The target is a DUF721 domain-containing protein from Bacteria candidate phyla.

Target sequence, possibly one domain of the protein: MSLQKLSNLLPENITELRTNAQIEGAQVCQLWNDYAKQFFLKTISEGHEAINFRDGVLTILISEAAFADEINNQKHKIMASVNHALGKNMVVSVRFRS

Starting nanobody, numbered sequentially rather than by an antibody scheme: QVQLQESGGGLVQAGGSLRVSCAASGRIFKLHIMAWFRQAPGKEREFLAAMNVVGSAYYGDSVRGRFTISRDYAKNSVDLQLDGLRPEDTAVYYCAAARQLVDNPLPSDVDYWGQGTQVTVSS

A model of the two together, with the target as the first chain:
């Protein structure tokens, strides 16, 4: 039984580059979600989620518009924690969606 | 590998000082609120102090002003300086780690525990 799949027919460097970029974006979002828990009680921790990272911009989905003010007050500390864990200044800004 | 290991406990006279330390794995230290609890015989574990990854400190009411929590980022350790010790401070002191900020945390809010270090304060 061959363990190779249709993925062996794709250009490896292009496919691998896209996969690595998607993995890095997911890691950035997970780091935000993990660090944010240290700054907010459960209501806000569970009421927001980092859902996308692209071109230095982290997109935060919020369940209530009022949470944006609380998150804005702490966002630079959370961004600094994420960037420190990544070893480079990847997150430049945060934007909110509802 | 050992995740949390306390040290620095011992016997001290009333009015004295002691520093307890907790060595944490790098992953736990970098991703968690680090905290100290204590347990006197026959009592529940009691929250003392916590510090998040950026150095914001939180103290229980019973020890405010007498105990000081700090992080040593080079050693991946969290320390608790115990000043003005009284016989009532005699307890096992536990290092703890948690991922979620909780007001007045209970033992059930902790993700990782150390083994504890005995502090005995003689009169």
């Amino acid at each position: 039984m061959s363990l190779q799949k249709l993925s062996n027919l794709l250009p490896e460097n292009i496919t691998e580059l896209r996969t690595n970029a998607q993995i890095e974006g997911a890691q950035v979002c997970q780091l935000w979600n993990d660090y944010a828990k240290q700054f907010f009680l459960k209501t806000i921790s569970e009421g927001h989620e980092a859902i996308n990272f692209r071109d230095g911009v982290l997109t935060i989905l919020i369940s209530e518009a009022a949470f944006a003010d609380e998150i804005n007050n702490q966002k630079h500390k959370i961004m600094a924690s994420v960037n420190h864990a990544l070893g480079k200044n990847m997150v430049v800004s945060v934007r909110f969606r509802s | 590998q050992v995740q949390l290991q306390e040290s620095g406990g011992g016997l001290v006279q009333a009015g004295g000082s002691l520093r307890v330390s907790c060595a944490a794995s790098g992953r736990i230290f970098k991703l968690h609120i680090m905290a100290w609890f204590r347990q006197a015989p026959g009592k529940e574990r009691e929250f003392l102090a916590a510090m998040n990854v950026v150095g914001s400190a939180y103290y229980g009411d019973s020890v405010r002003g007498r105990f000081t929590i700090s992080r040593d980022y080079a050693k991946n350790s969290v320390d608790l300086q115990l000043d003005g010790l009284r016989p009532e401070d005699t307890a096992v002191y536990y290092c703890a780690a948690a991922r979620q900020l909780v007001d007045n945390p209970l033992p059930s809010d902790v993700d990782y525990w150390g083994q504890g270090t005995q502090v005995t304060v003689s009169s």

Every structure here is predicted, and every binding outcome is inferred from those predictions rather than measured.

True or false: V54L with R99I weakens the nanobody's predicted binding. True, it is predicted to become far weaker. In the starting design, which serves as the parent, V54 in CDR2 rests against target F39, while R99 in CDR3 only grazes target D34, K37 and Q38. The candidate cannot be placed reliably on the target. Leucine may fit poorly beside F39, or the arginine may matter more than its light contacts suggest, but the pair cannot separate these possibilities. Neither substitution is kept.

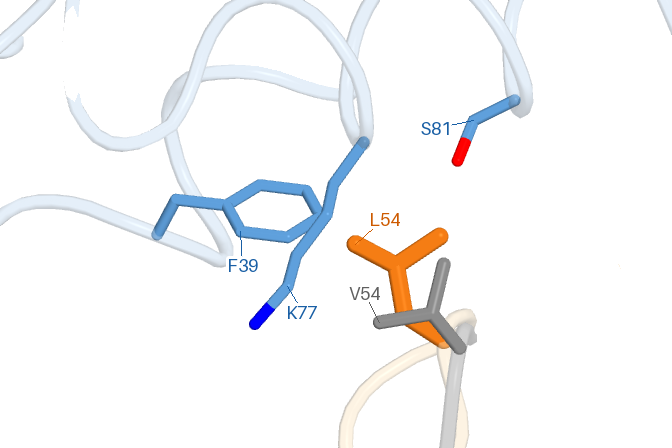
V54L laid onto the parent's pose near target F39, K77 and S81, with the old side chain gray, the new one orange and target residues blue. Here and below, any dashes link polar atoms that lie close in one sampled model; the discussion ignores those that don't recur across predictions.

Is the candidate carrying Q100T and L101V expected to hold the target more tightly? Seemingly not; its modelled grip loosens greatly. In the parent's CDR3, Q100 hydrogen-bonds to target S45 and to the backbone of K37 and F40, and lies against K42. Binder L101 pairs backbone to backbone with target K37 and nestles among Q38, F39, F40 and L41. No dependable pose emerges for the candidate. Both new side chains are shorter and branch close to the backbone, so lost reach is a plausible cause. The parent stays.

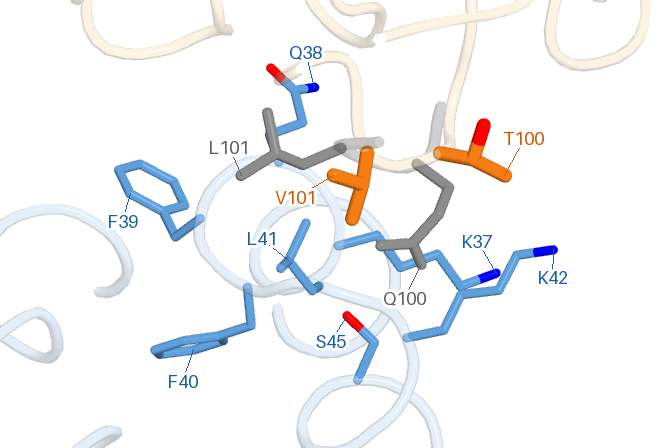
Q100T and L101V laid onto the parent's pose, with target K37 through K42 and S45.

Give a verdict on I33S: tighter, looser, or the same predicted binding? Much looser. I33 in CDR1 leans on target Q38, and with serine there the nanobody has no convincing placement. This suggests that the position needs nonpolar bulk, either to cover Q38 or to support the binder's own loops. The substitution is dropped.

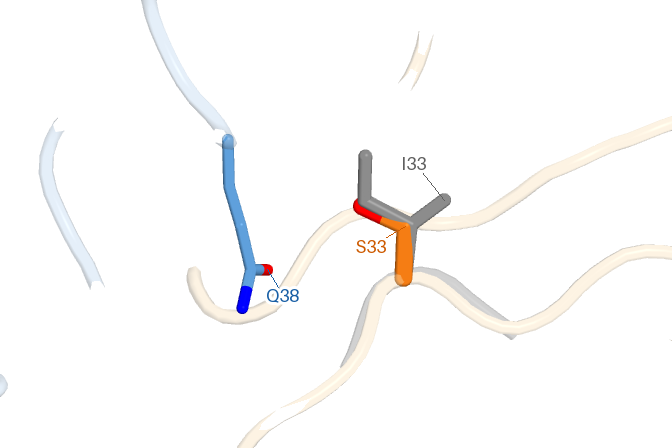
I33S laid onto the parent's pose beside target Q38.

True or false: V53S makes the nanobody a weaker binder in the model. False, it is predicted to become stronger. V53 in CDR2 sits against target Y35 and Q38 and has a backbone hydrogen bond to Q38. Serine gives up that packing, keeps the backbone bond and adds a further hydrogen bond to Q38. A small hydroxyl group appears to suit the neighboring amide better than valine's methyl groups do. This candidate becomes the parent.

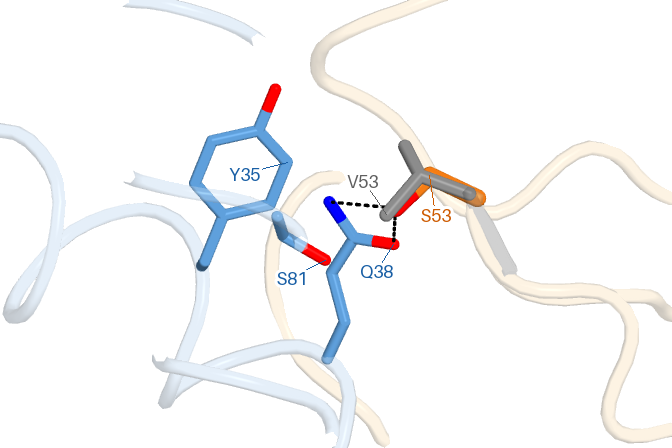
V53S with target Y35, Q38 and S81.

Does K30L give a firmer predicted hold on the target? Seemingly yes. In the parent, K30 in CDR1 just brushes target Y35 and Q38. Leucine settles against target I14 and A85 and makes a backbone hydrogen bond to Y35. That nonpolar patch probably welcomes a hydrocarbon side chain more than a charged one. Elsewhere, binder R27 gains a hydrogen bond to the backbone of target P11, and binder N52 and S53 pack against target Q38 and Y35, respectively. K30L is carried forward.

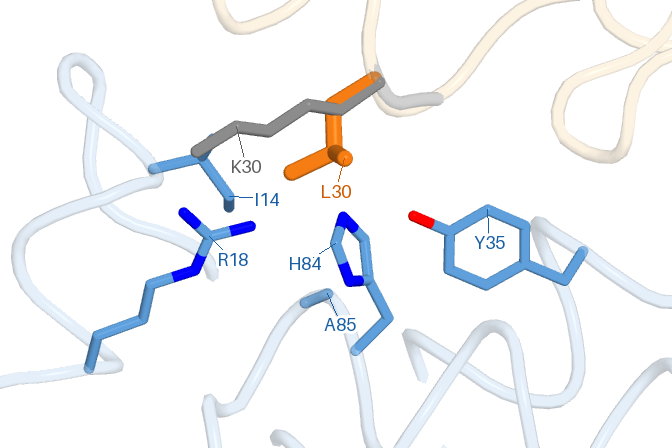
K30L, with the old binder laid onto the new pose, among target I14, R18, Y35, H84 and A85.

What is your verdict on R27T with L101Y: tighter, looser, or unchanged? Far looser, by prediction. R27 in CDR1 hydrogen-bonds to target N8 and the backbone of L10 and P11, and touches E12, while binder L101 fits against the target stretch from Q38 to L41. The candidate's position on the target is uncertain. Threonine lacks arginine's reach and tyrosine may be too bulky for the leucine's site, so either could be responsible. Both are discarded.

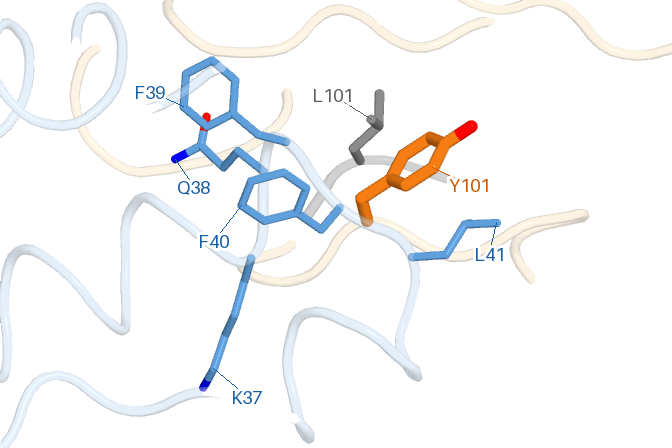
L101Y with target K37 through L41.

True or false: R99Y lowers the predicted affinity. True, the modelled binding weakens. R99 in CDR3 lies near target K37, so removing a positive charge might look helpful. Yet tyrosine makes only glancing contact with target K37 and Q38, and binder S53 loses its packing against target Y35. Any relief from repulsion seems too small to pay for the change, and the parent keeps its arginine.

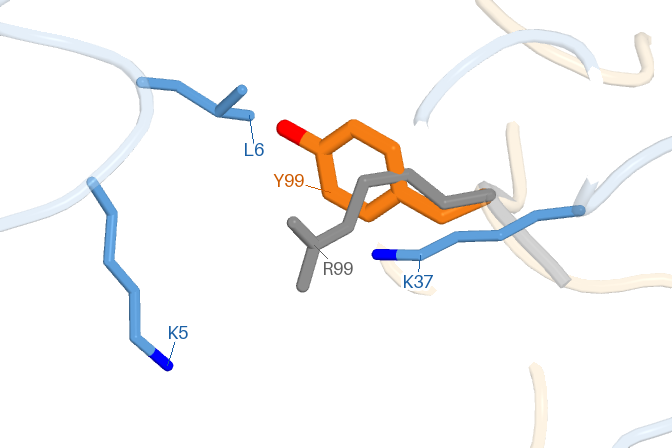
R99Y with target K5, L6 and K37.

Does the Q100E candidate cling more tightly in the model? Seemingly not; its predicted grip slackens sharply. Glutamate touches target K37 but loses glutamine's hydrogen bonds to S45 and the backbone of K37 and F40, along with the K42 contact. Binder L101 also comes away from target F39. Although the two side chains have similar shapes, glutamine's amide can donate hydrogen bonds to backbone carbonyls and a carboxylate cannot. That probably outweighs any attraction to the nearby lysines. Q100 stays.

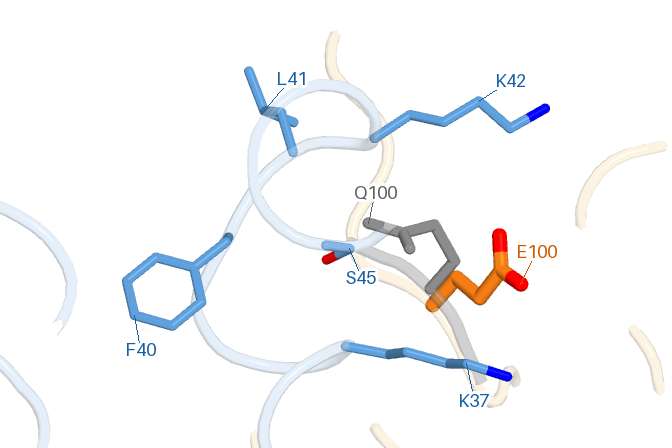
Q100E with target K37, F40, L41, K42 and S45.

Tighter, looser, or the same: what is predicted for H32L? Much looser. Histidine and leucine at this CDR1 position both merely skim target Q38, so the local contacts do not explain the result. Nearby, binder R27 loses its bond to the backbone of target P11, and binder L30 loses its contacts with target I14 and Y35, although binder N52 and Q100 gain contacts. The histidine may help hold CDR1 in shape. The parent is retained.

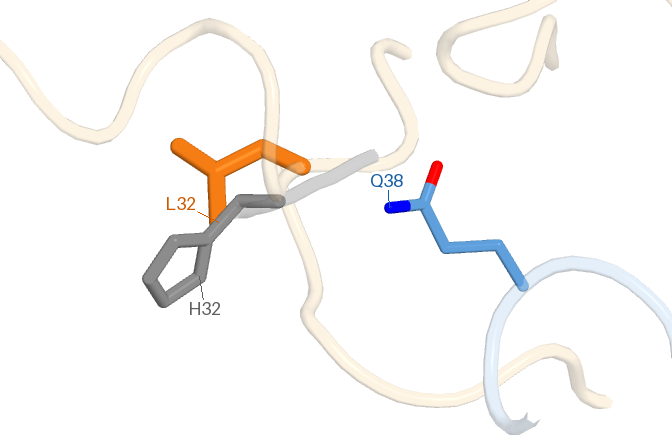
H32L beside target Q38.

True or false: I33L weakens the computed binding. False, the candidate is predicted to bind more strongly. Leucine rests on target Q38 just as isoleucine does, and the differences appear in CDR2. Binder N52 now meets target F39, binder V54 reaches target K77, and binder S53 trades a hydrogen bond to target Q38 for one to S81. Keeping the nonpolar bulk while moving its branch point may let the neighboring loop settle better. I33L joins the parent.

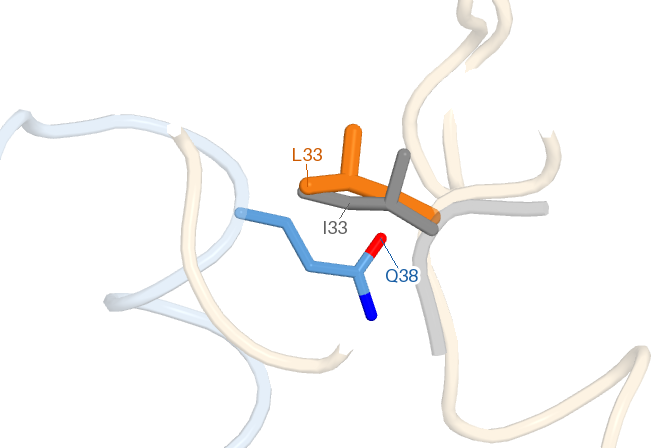
I33L beside target Q38.

Do S56D and N104D together tighten the modelled hold? Seemingly yes. S56 in CDR2 hardly reaches target K77, whereas aspartate forms a salt bridge with that lysine. Position 104 in CDR3 has no lasting target contact before or after, and binder R27 gains packing against target E12. The new charge pair is the most visible explanation, but neither substitution is tested alone, so the credit remains unassigned. Both are carried forward.

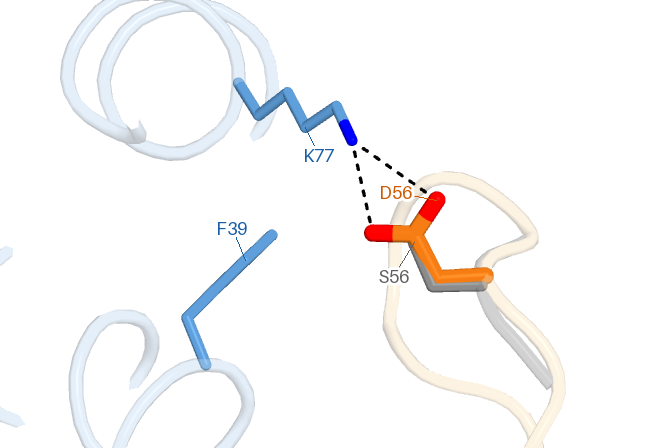
S56D with target F39 and K77.

Give a verdict on S53N with Y58L: is predicted binding tighter, looser, or the same? Looser. In CDR2, asparagine keeps serine's contacts with target Y35, Q38 and S81 and even adds packing against Q38. Binder Y58 lightly touches target Q38, while leucine there makes no consistent contact. These contacts do not readily explain the decline or show which substitution causes it. Neither is adopted.

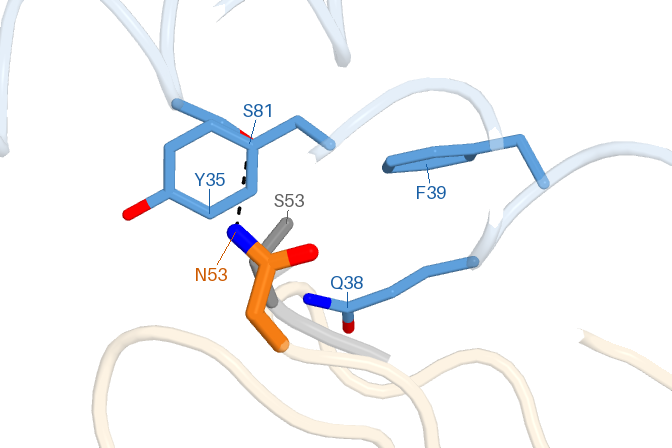
S53N with target Y35, Q38, F39 and S81.

True or false: L101G is expected to make a weaker binder. True, and the predicted loss is large. Glycine removes the side chain that fits against target Q38, F39, F40 and L41, and no trustworthy pose remains. It could in principle still form the backbone bond to target K37, so the likely costs are lost packing and a floppier CDR3. The parent keeps L101.

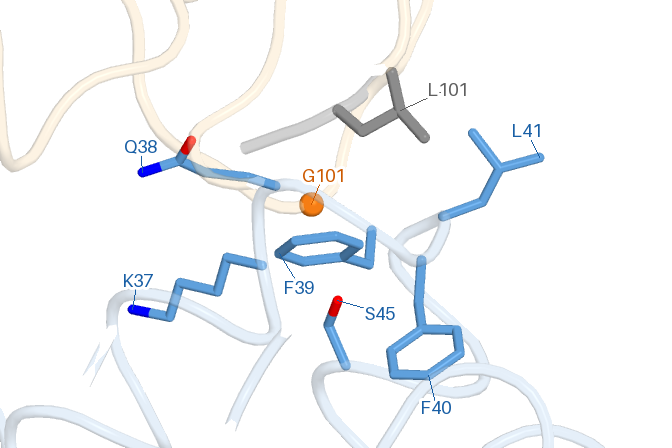
L101G laid onto the parent's pose, with target K37 through L41 and S45.

Is the D103I candidate predicted to grip more tightly? Seemingly not; its modelled hold is far looser. D103 in CDR3 lies against target L41, but isoleucine, despite being nonpolar, finds no stable contact. The binder shifts: its R27 leaves target P11 and E12 for a salt bridge with D34, and its L31 loses the backbone bond to target Q38. Aspartate may help maintain the loop shape behind the parent's pose, and it stays.

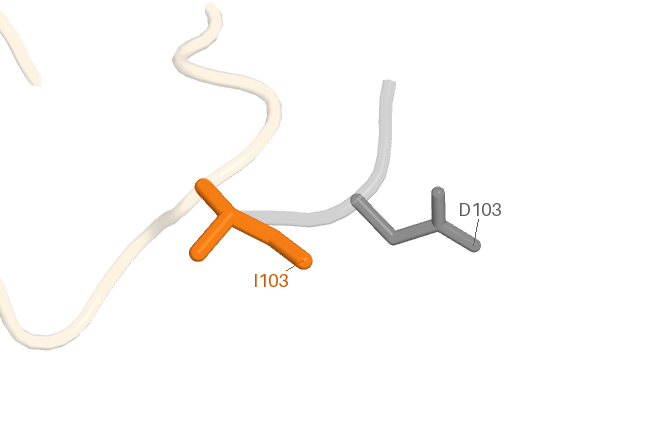
D103I, with the old binder laid onto the new pose and no target residue near enough to draw.

How would you call binder L31V: tighter, looser, or the same? Looser, according to the prediction. Valine preserves this CDR1 position's backbone hydrogen bond to target Q38 but loses leucine's packing against target Y35. Being a carbon shorter, it probably cannot reach the aromatic ring. The substitution is set aside.

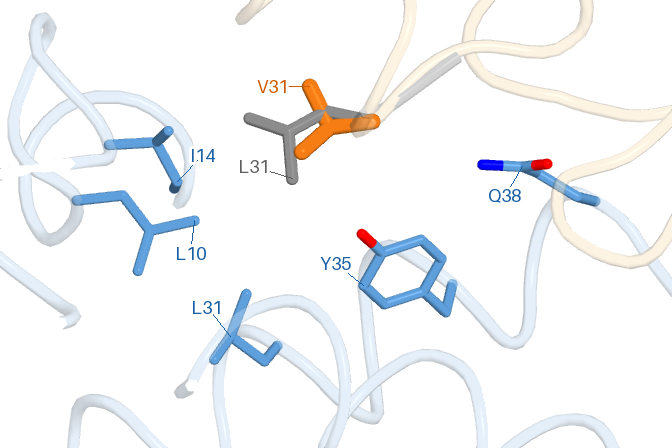
Binder L31V with target L10, I14, L31, Y35 and Q38.

True or false: Q100L reduces predicted binding. True, the candidate is computed to be weaker. Leucine still touches target K37, but the K42 contact and glutamine's hydrogen bonds disappear, and binder R27 loses its packing against target E12. A hydrocarbon side chain cannot satisfy the target's backbone groups or S45, which again points to the amide as the useful feature. The parent is unchanged.

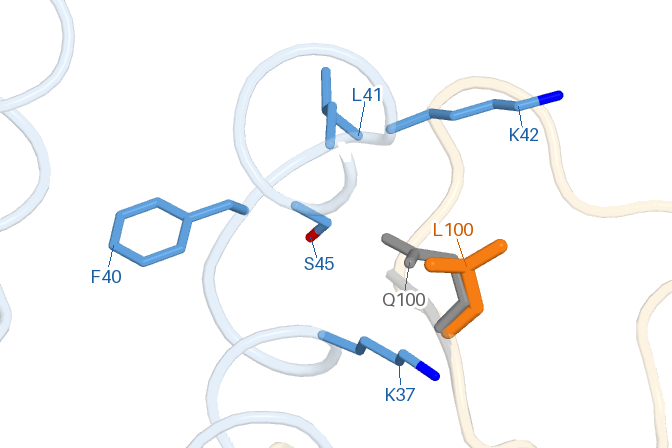
Q100L with target K37, F40, L41, K42 and S45.

Does the candidate with R27N and Q100W hold on more tightly in the model? Seemingly not; its predicted grip is much looser. Binder N27 keeps the hydrogen bonds to the backbone of target P11 and E12, adds one to I14, and packs against N13 and I14 instead of E12. Binder W100 spreads over target K37, K42, S45 and E46 without glutamine's hydrogen bonds, and binder L30 loses touch with target A85. Losing those bonds is a plausible cause, though R27N may contribute too. Neither substitution is kept.

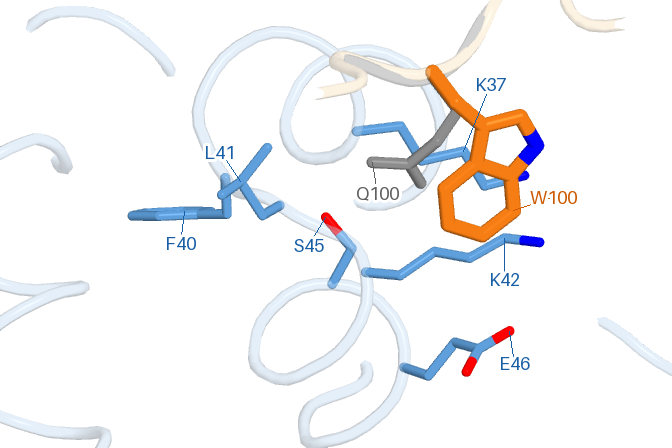
Q100W with target K37, F40, L41, K42, S45 and E46.

The best design overall carries K30L, I33L, V53S, S56D and N104D. It is predicted to bind far better than the starting nanobody, with a confidently modelled interface.

Final sequence: QVQLQESGGGLVQAGGSLRVSCAASGRIFLLHLMAWFRQAPGKEREFLAAMNSVGDAYYGDSVRGRFTISRDYAKNSVDLQLDGLRPEDTAVYYCAAARQLVDDPLPSDVDYWGQGTQVTVSS

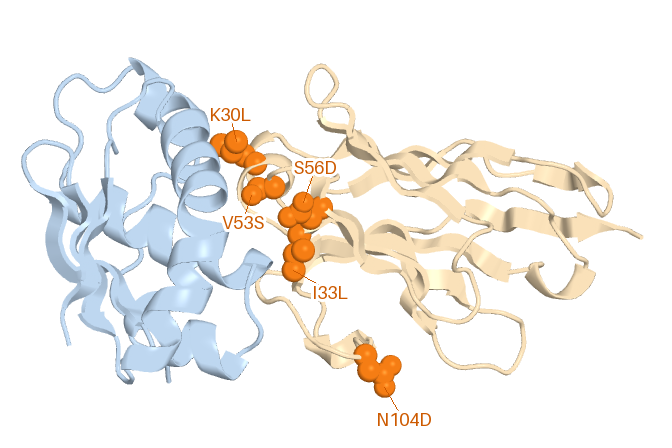
The whole final complex, with the target pale blue, the binder pale orange and side chains that differ from the start as orange spheres.

The predictions favor a binder that gathers all three CDRs around the target stretch from Y35 to S45. In CDR3, they favor glutamine at 100 for hydrogen bonds to target S45 and the backbone of K37 and F40, leucine at 101 to fit against target Q38 through L41, and aspartate at 103 beside target L41. In CDR1, leucines suit position 30 against target I14 and A85, position 31 against target Y35, and position 33 against target Q38, while binder R27 reaches the target backbone at P11 and E12. In CDR2, a small polar serine suits position 53 near target Q38 and S81, binder N52 and V54 cover target F39, and an aspartate at 56, tested only alongside N104D, pairs with target K77.

The predictions argue against an acidic or nonpolar replacement for binder Q100, against shrinking the side chains at 31, 33 or 101, and against isoleucine at 103. They also favor leaving binder H32 and R99 in place, since a residue that scarcely meets the target can still be costly to replace.